The target is a DUF3052 domain-containing protein from the Terrabacteria group.

Target sequence: MADAWKKLMLHKAKRPLALNVPGGDYEKLLGSLPEGSVVETEPTGENGAYDFVHLFVTSVAELEEKGPLALAAIQHDGVLWFSYPKKTSKIKTDINRDAGWKIVRAAGYEAVTQVAIDETWSALRFRPASAIPTLTRSFTND

Starting nanobody, numbered sequentially along the chain: QVQLQESGGGLVQPGGSLRLSCAASGTTSSLSFMGWYRQAPGKERELVASIFGESATHYAESVEGRFTISRDNVKNTLYLQMNSLKPEDTAMYYCRDLVRRSWGQGTQVTVSS

A model of the two together, with the target as the first chain:
């Protein structure tokens, strides 16, 4: 697998947080971490303390339960990933790239990028809608 | 430490209304990421409504259009306005600080004819 942490932009994070990690070991899940990286797994009680947050969920119900913590923990326009089971995994889920994200969109976020982590997990990056350029098509007129 | 105290529950007929309150005290200075959850007998606790940051809200599908979450930062109080109540809304209702993962003690809502 190409370095999963590069796809996730983990090497750029100053204070990364990984939540609800399958098997409890983020480095093992990704295969490796950037040199010198320390990934927290227990959030502080401070809003916006992390410039990188990655939450793993298997259902909309779990996203509704745990998603608010991830949304509170991420700084404005920090790197925010939600991972869910791939269609080809054995894990039953009501989440896919296009469905299940009502609570995240309600918080003012929109999906911008999807990457594969491994055979089981996809990751979907969200950004605040206000941070997504609305005039990008105007600049790319050709 | 944040301390959360719910109130406003009670017995109400179907179609009635209640307003729940959650008074927050202790070290919290903001109600920026708060939620209401409920637990019916024999069921798991489930999200009812959340409020995020300045004014973003989310509602469970079963209560959308009937319930309204709000807060008063001067009074340090979170509210849940519950209209058009149904028997299936019967549950213990809990206030939660989503960042600190703190729970209140709960207030009972019973909807019966």
């Amino acid at each position: 697998m190409a370095d999963a942490w590069k796809k996730l932009m983990l090497h750029k994070a100053k204070r990364p947080l990984a939540l609800n990690v399958p098997g409890g070991d983020y480095e093992k899940l990704l295969g490796s971490l950037p040199e010198g990286s320390v990934v927290e797994t227990e959030p502080t009680g401070e809003n916006g303390a992390y410039d990188f947050v990655h939450l793993f969920v298997t259902s909309v119900a779990e996203l509704e339960e745990k998603g608010p913590l991830a949304l509170a923990a991420i700084q404005h326009d920090g790197v925010l990933w939600f991972s869910y089971p791939k269609k080809t995994s054995k894990i039953k889920t009501d989440i896919n790239r296009d469905a299940g994200w009502k609570i995240v969109r309600a918080a003012g976020y929109e999906a911008v990028t999807q990457v594969a982590i491994d055979e089981t997990w996809s990751a979907l990056r969200f950004r605040p809608a206000s941070a997504i350029p609305t005039l990008t098509r105007s600049f790319t007129n050709d | 430490q944040v301390q959360l105290q719910e109130s406003g529950g009670g017995l109400v007929q179907p179609g009635g209304s209640l307003r729940l309150s959650c008074a927050a005290s202790g070290t919290t200075s903001s109600l920026s990421f708060m939620g209401w959850y409920r637990q019916a007998p024999g069921k798991e606790r489930e999200l009812v409504a959340s409020i995020f940051g300045e004014s973003a809200t989310h509602y469970a599908e079963s209560v959308e259009g009937r319930f309204t979450i709000s807060r008063d930062n001067v009074k340090n109080t979170l509210y849940l306005q519950m209209n058009s109540l149904k028997p299936e809304d019967t549950a213990m209702y809990y206030c939660r600080d989503l960042v600190r993962r703190s729970w209140g003690q709960g207030t009972q809502v019973t909807v019966s004819s």

Every structure and outcome here reflects a model's prediction of the interface, not a laboratory measurement.

## Round 1: Tyr59Ser

Q: Which bin does the binder mutation Tyr59Ser fall into: stronger, weaker or no change?

A: No change is predicted. In CDR2, Tyr59 only grazes the target's Lys102, and serine makes no lasting contact, so the ring appears dispensable. The starting design remains the template, the best design so far.

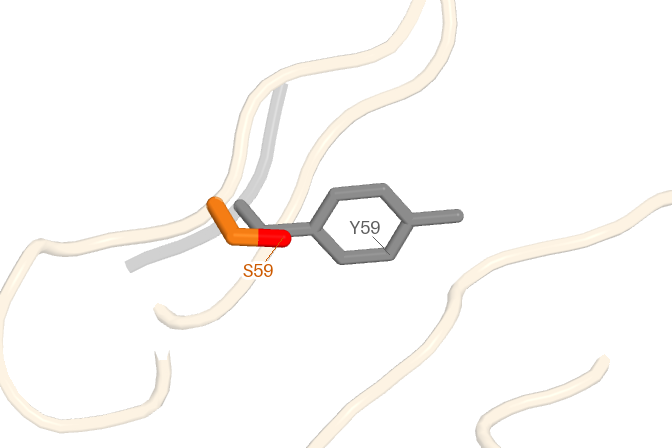
Tyr59Ser, with the old side chain gray and the new one orange; target residues, otherwise blue, are too distant to be drawn. Each close-up shows one of several predicted models, with close polar atoms joined by dashes; only those that persist from model to model count as bonds in the text.

## Round 2: Arg101Gln

Q: What consequence does Arg101Gln have for binding?

A: Predicted binding becomes stronger. This CDR3 residue gives up a salt bridge with the target's Glu42 and settles against its Leu69. Exposed salt bridges often contribute little, and a shorter, neutral side chain may suit that leucine better. Gln101 joins the template.

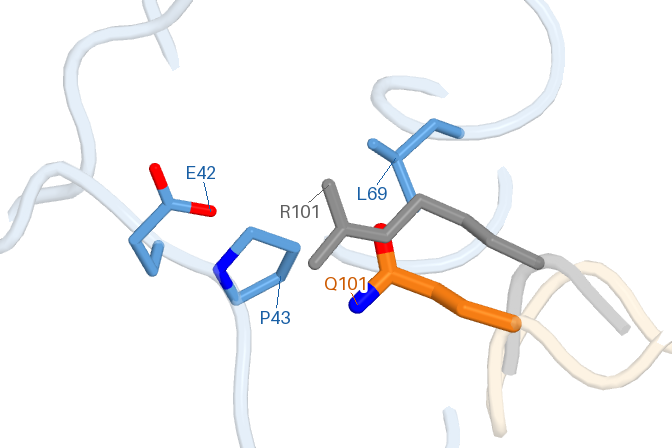
Arg101Gln with target residues Glu42, Pro43 and Leu69.

## Round 3: Ala56Gly

Q: Is Ala56Gly an improvement over the template?

A: No, it is predicted to be on par. Ala56 in CDR2 brushes the target's Ala106 and Ala107, while glycine brushes only Ala106. The methyl group seems to add little, and the template stays as it is.

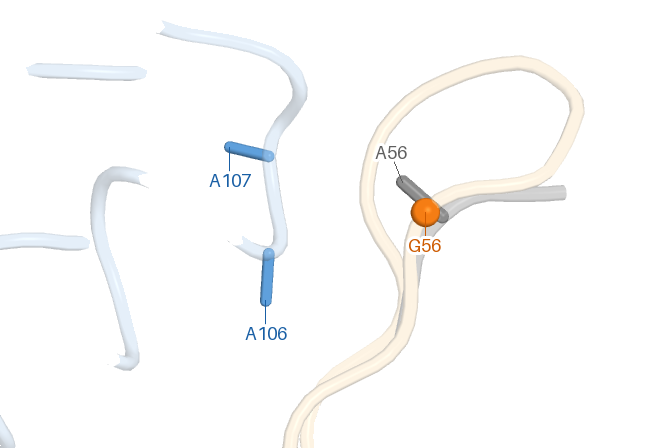
Ala56Gly beside the target's Ala106 and Ala107.

## Round 4: His58Arg

Q: Does His58Arg damage binding?

A: It does; modelled binding suffers badly. His58 in CDR2 hydrogen-bonds to the target's Glu64 and rests on its Lys102 and Ile103. With arginine, the binder cannot be placed reliably. A long, positive side chain may fit poorly beside that lysine. The template keeps histidine.

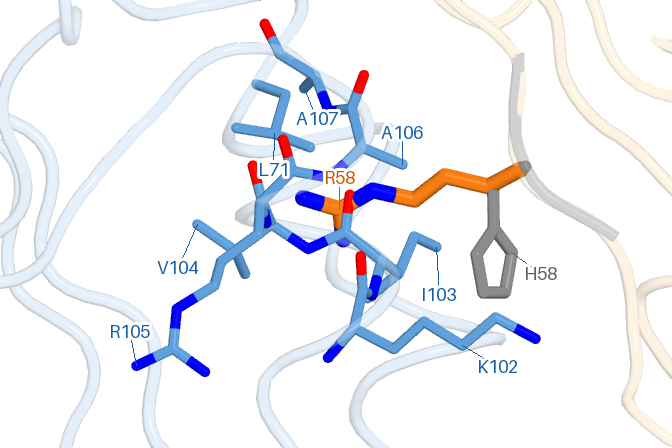
His58Arg laid onto the template's pose, near target residues including Lys102, Ile103 and Ala106.

## Round 5: His58Tyr

Q: Does His58Tyr give a stronger binder, a weaker one or no change?

A: A much stronger binder, by prediction. Tyrosine keeps histidine's hydrogen bond and contacts, and adds packing against the target's Glu64 and Ala106. The larger ring probably covers this helical surface more fully. Tyr58 is carried forward.

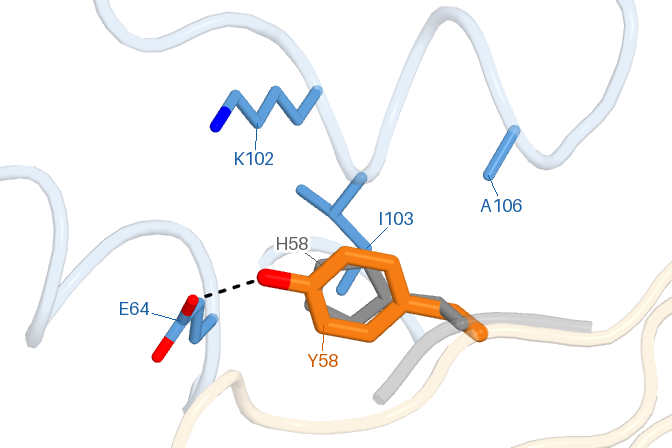
His58Tyr with the target's Glu64, Lys102, Ile103 and Ala106.

## Round 6: Phe33Trp

Q: What does Phe33Trp do to binding?

A: Computed binding becomes weaker. Phe33 in CDR1 lies against the target's Asn47, Leu71 and Ala72. With tryptophan the binder shifts, and the ring meets target residues Pro68, Leu71, Ile103 and Ala107.

The binder's Val99 gains the target's Ala72, but binder Leu47 loses target Glu64, and binder Phe52 loses target Pro68 and Ile103. The bulkier ring seems to fit only at its neighbours' expense, and Phe33 stays.

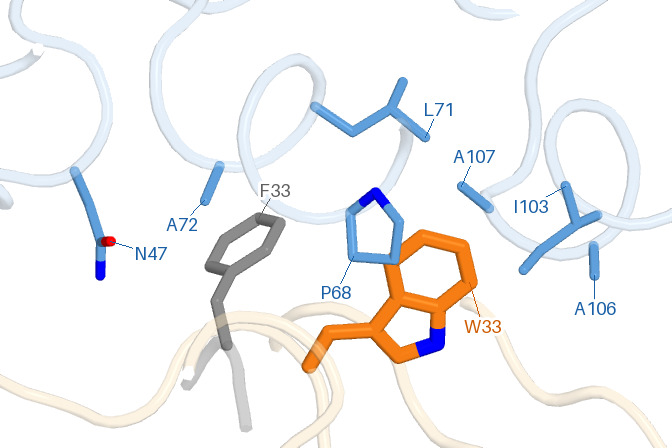
Phe33Trp among target residues including Asn47, Pro68, Leu71 and Ile103.

## Round 7: Tyr58Phe

Q: Does Tyr58Phe improve on the template?

A: Yes, an improvement is predicted. Removing the hydroxyl ends the hydrogen bond to the target's Glu64, but the ring keeps its packing partners. Elsewhere, the binder's Tyr37 and Arg96 now meet the target's Glu65 and Leu69, respectively. Aromatic packing apparently matters more here than the hydrogen bond. Phe58 enters the template.

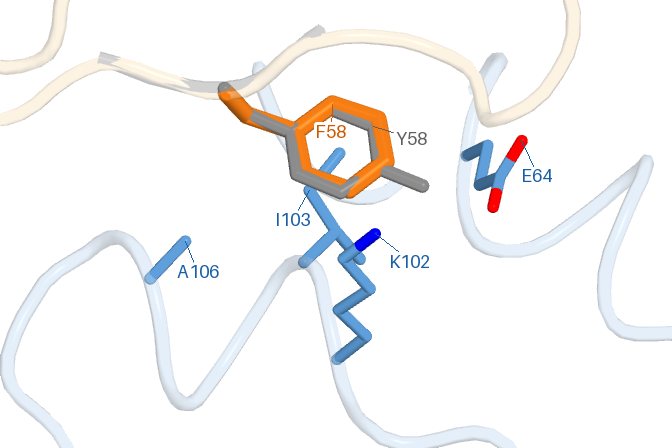
Tyr58Phe with the target's Glu64, Lys102, Ile103 and Ala106.

## Round 8: Thr57Arg

Q: Does Thr57Arg harm binding?

A: It doesn't; predicted binding is stable. Either side chain at this CDR2 position only skims the target's Ala106. Binder Arg100 picks up target Gly45 while binder Tyr37 loses target Glu65, with no evident net effect. The mutation is not kept.

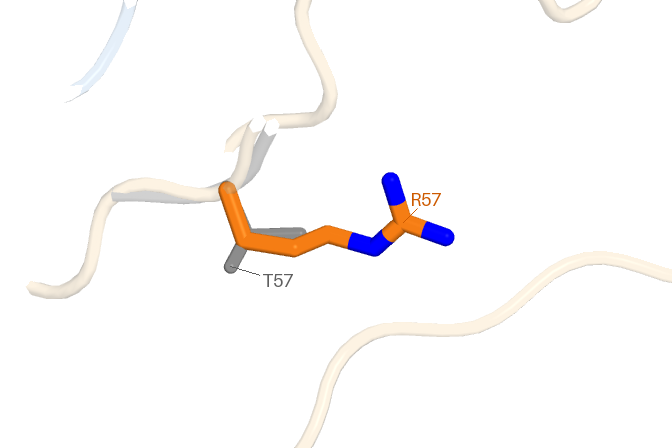
Thr57Arg, with no target residue near enough to draw.

## Round 9: Phe52Val + Gln101Gly

Q: Briefly, how does Phe52Val + Gln101Gly affect binding?

A: It sharply impairs predicted binding. Phe52 in CDR2 spans the target's Pro68, Leu71, Ile103 and Ala107, whereas valine reaches only Pro68 and Ala107. In this template, the binder's Gln101 touches target Pro43 and Leu69 and hydrogen-bonds to the Pro43 backbone; glycine does none of this. Binder Arg96 also loses target Leu69.

Both mutations remove contacts, so neither can be singled out. The template is unchanged.

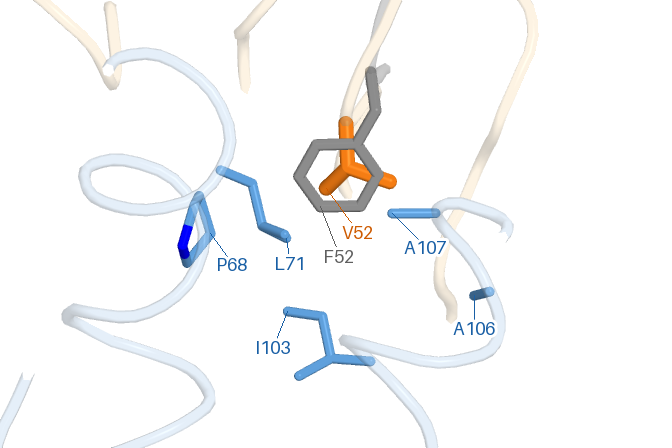
Phe52Val with the target's Pro68, Leu71, Ile103, Ala106 and Ala107.

## Round 10: Leu98Glu + Arg100Leu

Q: Where does Leu98Glu + Arg100Leu belong: stronger, weaker or no change?

A: Stronger, in the prediction. In CDR3, Glu98 rests on the target's Pro68 as leucine did, and Leu100 sits against its Gly45, which arginine only grazed. The binder's Tyr37 and Arg96 lose their contacts with target Glu65 and Leu69.

Both mutations make the loop more negative, which may suit a target carrying Glu42, Glu46 and Glu65, though their effects cannot be separated. Both join the template.

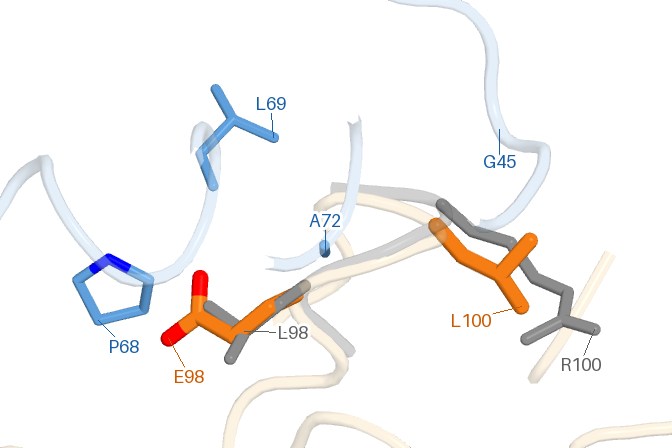
Leu98Glu + Arg100Leu with the target's Gly45, Pro68, Leu69 and Ala72.

## Round 11: Phe33Trp

Q: What consequence does Phe33Trp have on this newer template?

A: Predicted binding becomes far weaker. Phenylalanine sits against the target's Asn47, Leu71 and Ala72, while the tryptophan variant finds no dependable binding arrangement. Excess bulk is again a plausible cause, and Phe33 stays.

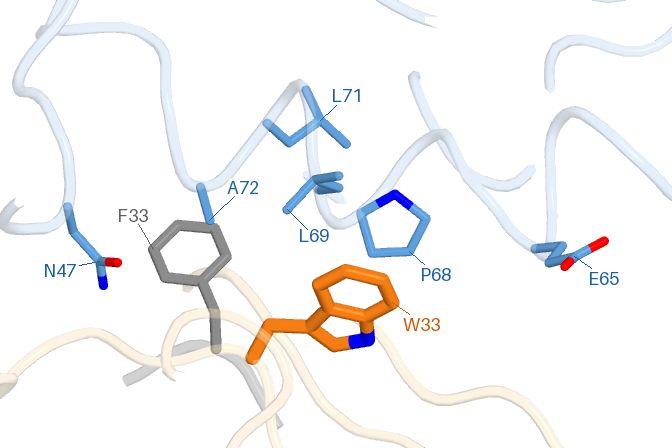
Phe33Trp near target residues including Asn47, Leu71 and Ala72.

## Round 12: Phe52Leu

Q: Is Phe52Leu an improvement over the template?

A: No, it is predicted to be a big step backward. Phenylalanine bridges two target helices, touching Pro68 and Leu71 on one and Ile103 and Ala107 on the other. With leucine, the binder's placement becomes uncertain, suggesting that hydrophobicity without the ring's shape and reach is not enough. Phe52 is retained.

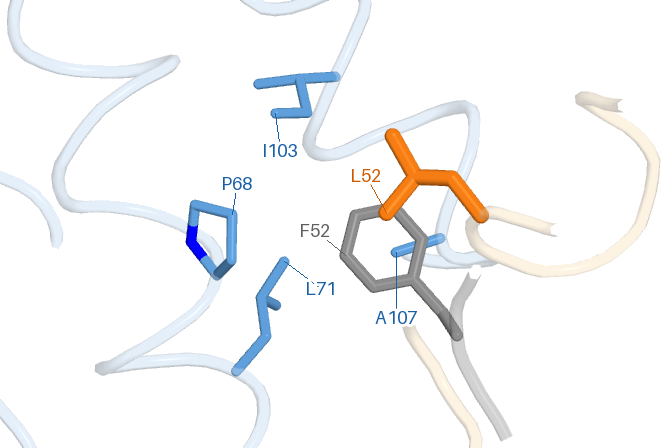
Phe52Leu with the target's Pro68, Leu71, Ile103 and Ala107.

## Round 13: Phe33Trp + Ala56Gly

Q: Does Phe33Trp + Ala56Gly damage binding?

A: It does; computed binding suffers greatly. Trp33 keeps the target's Leu71 and Ala72 and trades packing on its Asn47 for a hydrogen bond. Gly56 loses a faint touch on target Ala107, and binder Phe52 exchanges target Leu71 for Ala106.

Tryptophan is the likelier cause, since it hurts this template by itself, while Ala56Gly was neutral on an earlier one. Neither is kept.

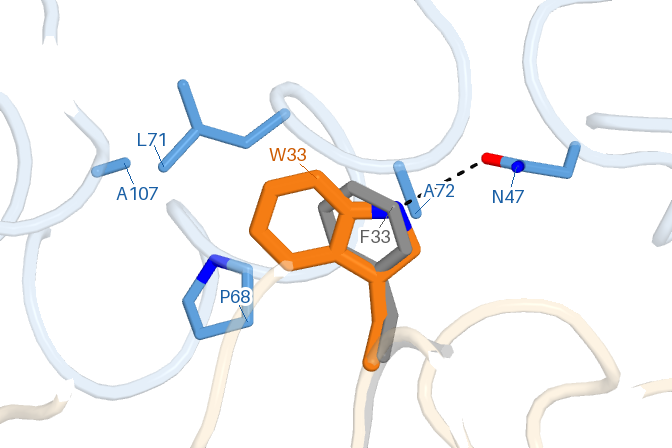
Phe33Trp with the target's Asn47, Pro68, Leu71, Ala72 and Ala107.

## Round 14: Glu98Met

Q: In short, what does Glu98Met do to binding?

A: It severely impairs modelled binding. Both side chains lie on the target's Pro68, so the contacts don't explain the drop. Glutamate's charge or its tolerance of water may matter. Glu98 stays.

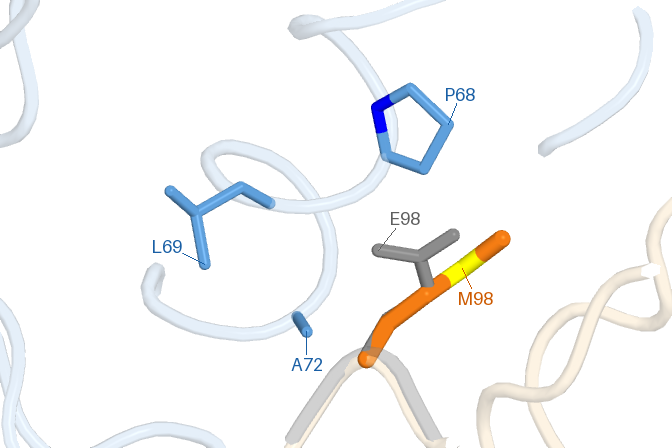
Glu98Met beside the target's Pro68, Leu69 and Ala72.

## Round 15: Ser32Thr

Q: Is the Ser32Thr variant stronger, weaker or unchanged?

A: Essentially unchanged, by prediction. Serine and threonine at this CDR1 position both just reach the target's Asn47, so the extra methyl seems to have little to do. The template keeps Ser32.

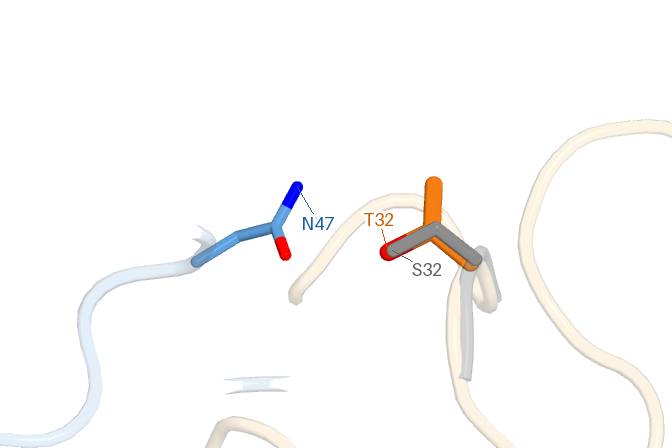
Ser32Thr beside the target's Asn47.

## Round 16: Phe58Leu + Leu100Asn

Q: What consequence does Phe58Leu + Leu100Asn have for binding?

A: Predicted binding becomes much weaker. In the template, Phe58 covers the target's Glu64, Lys102, Ile103 and Ala106, and Leu100 meets its Gly45. The variant yields no trustworthy complex. Losing the ring, making position 100 polar, or both could be responsible, and the pair is dropped.

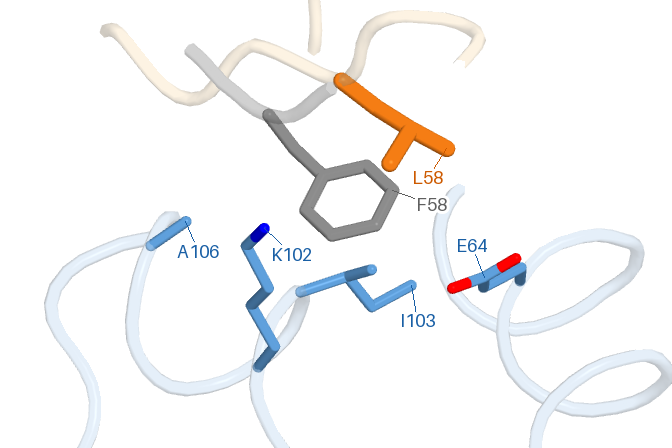
Phe58Leu with the target's Glu64, Lys102, Ile103 and Ala106.

## What this target wants

The best design is the template from round 10. It carries His58Phe + Leu98Glu + Arg100Leu + Arg101Gln and is predicted to bind far better than the start, with a confidently modelled interface.

Its sequence: QVQLQESGGGLVQPGGSLRLSCAASGTTSSLSFMGWYRQAPGKERELVASIFGESATFYAESVEGRFTISRDNVKNTLYLQMNSLKPEDTAMYYCRDEVLQSWGQGTQVTVSS

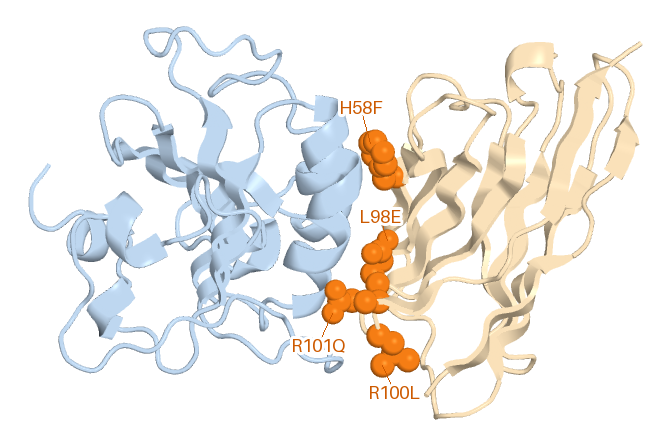
The whole final complex, with the target pale blue, the binder pale orange and side chains that differ from the start as orange spheres.

The predictions favor phenylalanine at binder positions 33, 52 and 58, covering the largely hydrophobic patch around the target's Pro68, Leu71 and Ile103. At 58, phenylalanine beats tyrosine, which beats histidine. The binder's framework adds support, untested by mutation: Leu47 rests on target Glu64, and the binder's own Glu64 forms a salt bridge with target Lys102.

In CDR3, the predictions favor a less positive loop, with glutamate at 98, leucine at 100 (gained only alongside Glu98) and neutral glutamine at 101. The binder's unchanged Val99 lies along the target loop from Gly45 to Asn47.

They argue against tryptophan at 33, smaller aliphatic side chains at 52, arginine at 58 and methionine at 98. Leucine at 58, asparagine at 100 and glycine at 101 are suspect, though each appears only in a pair. The single mutations tried at peripheral binder positions 32, 56, 57 and 59 make little predicted difference.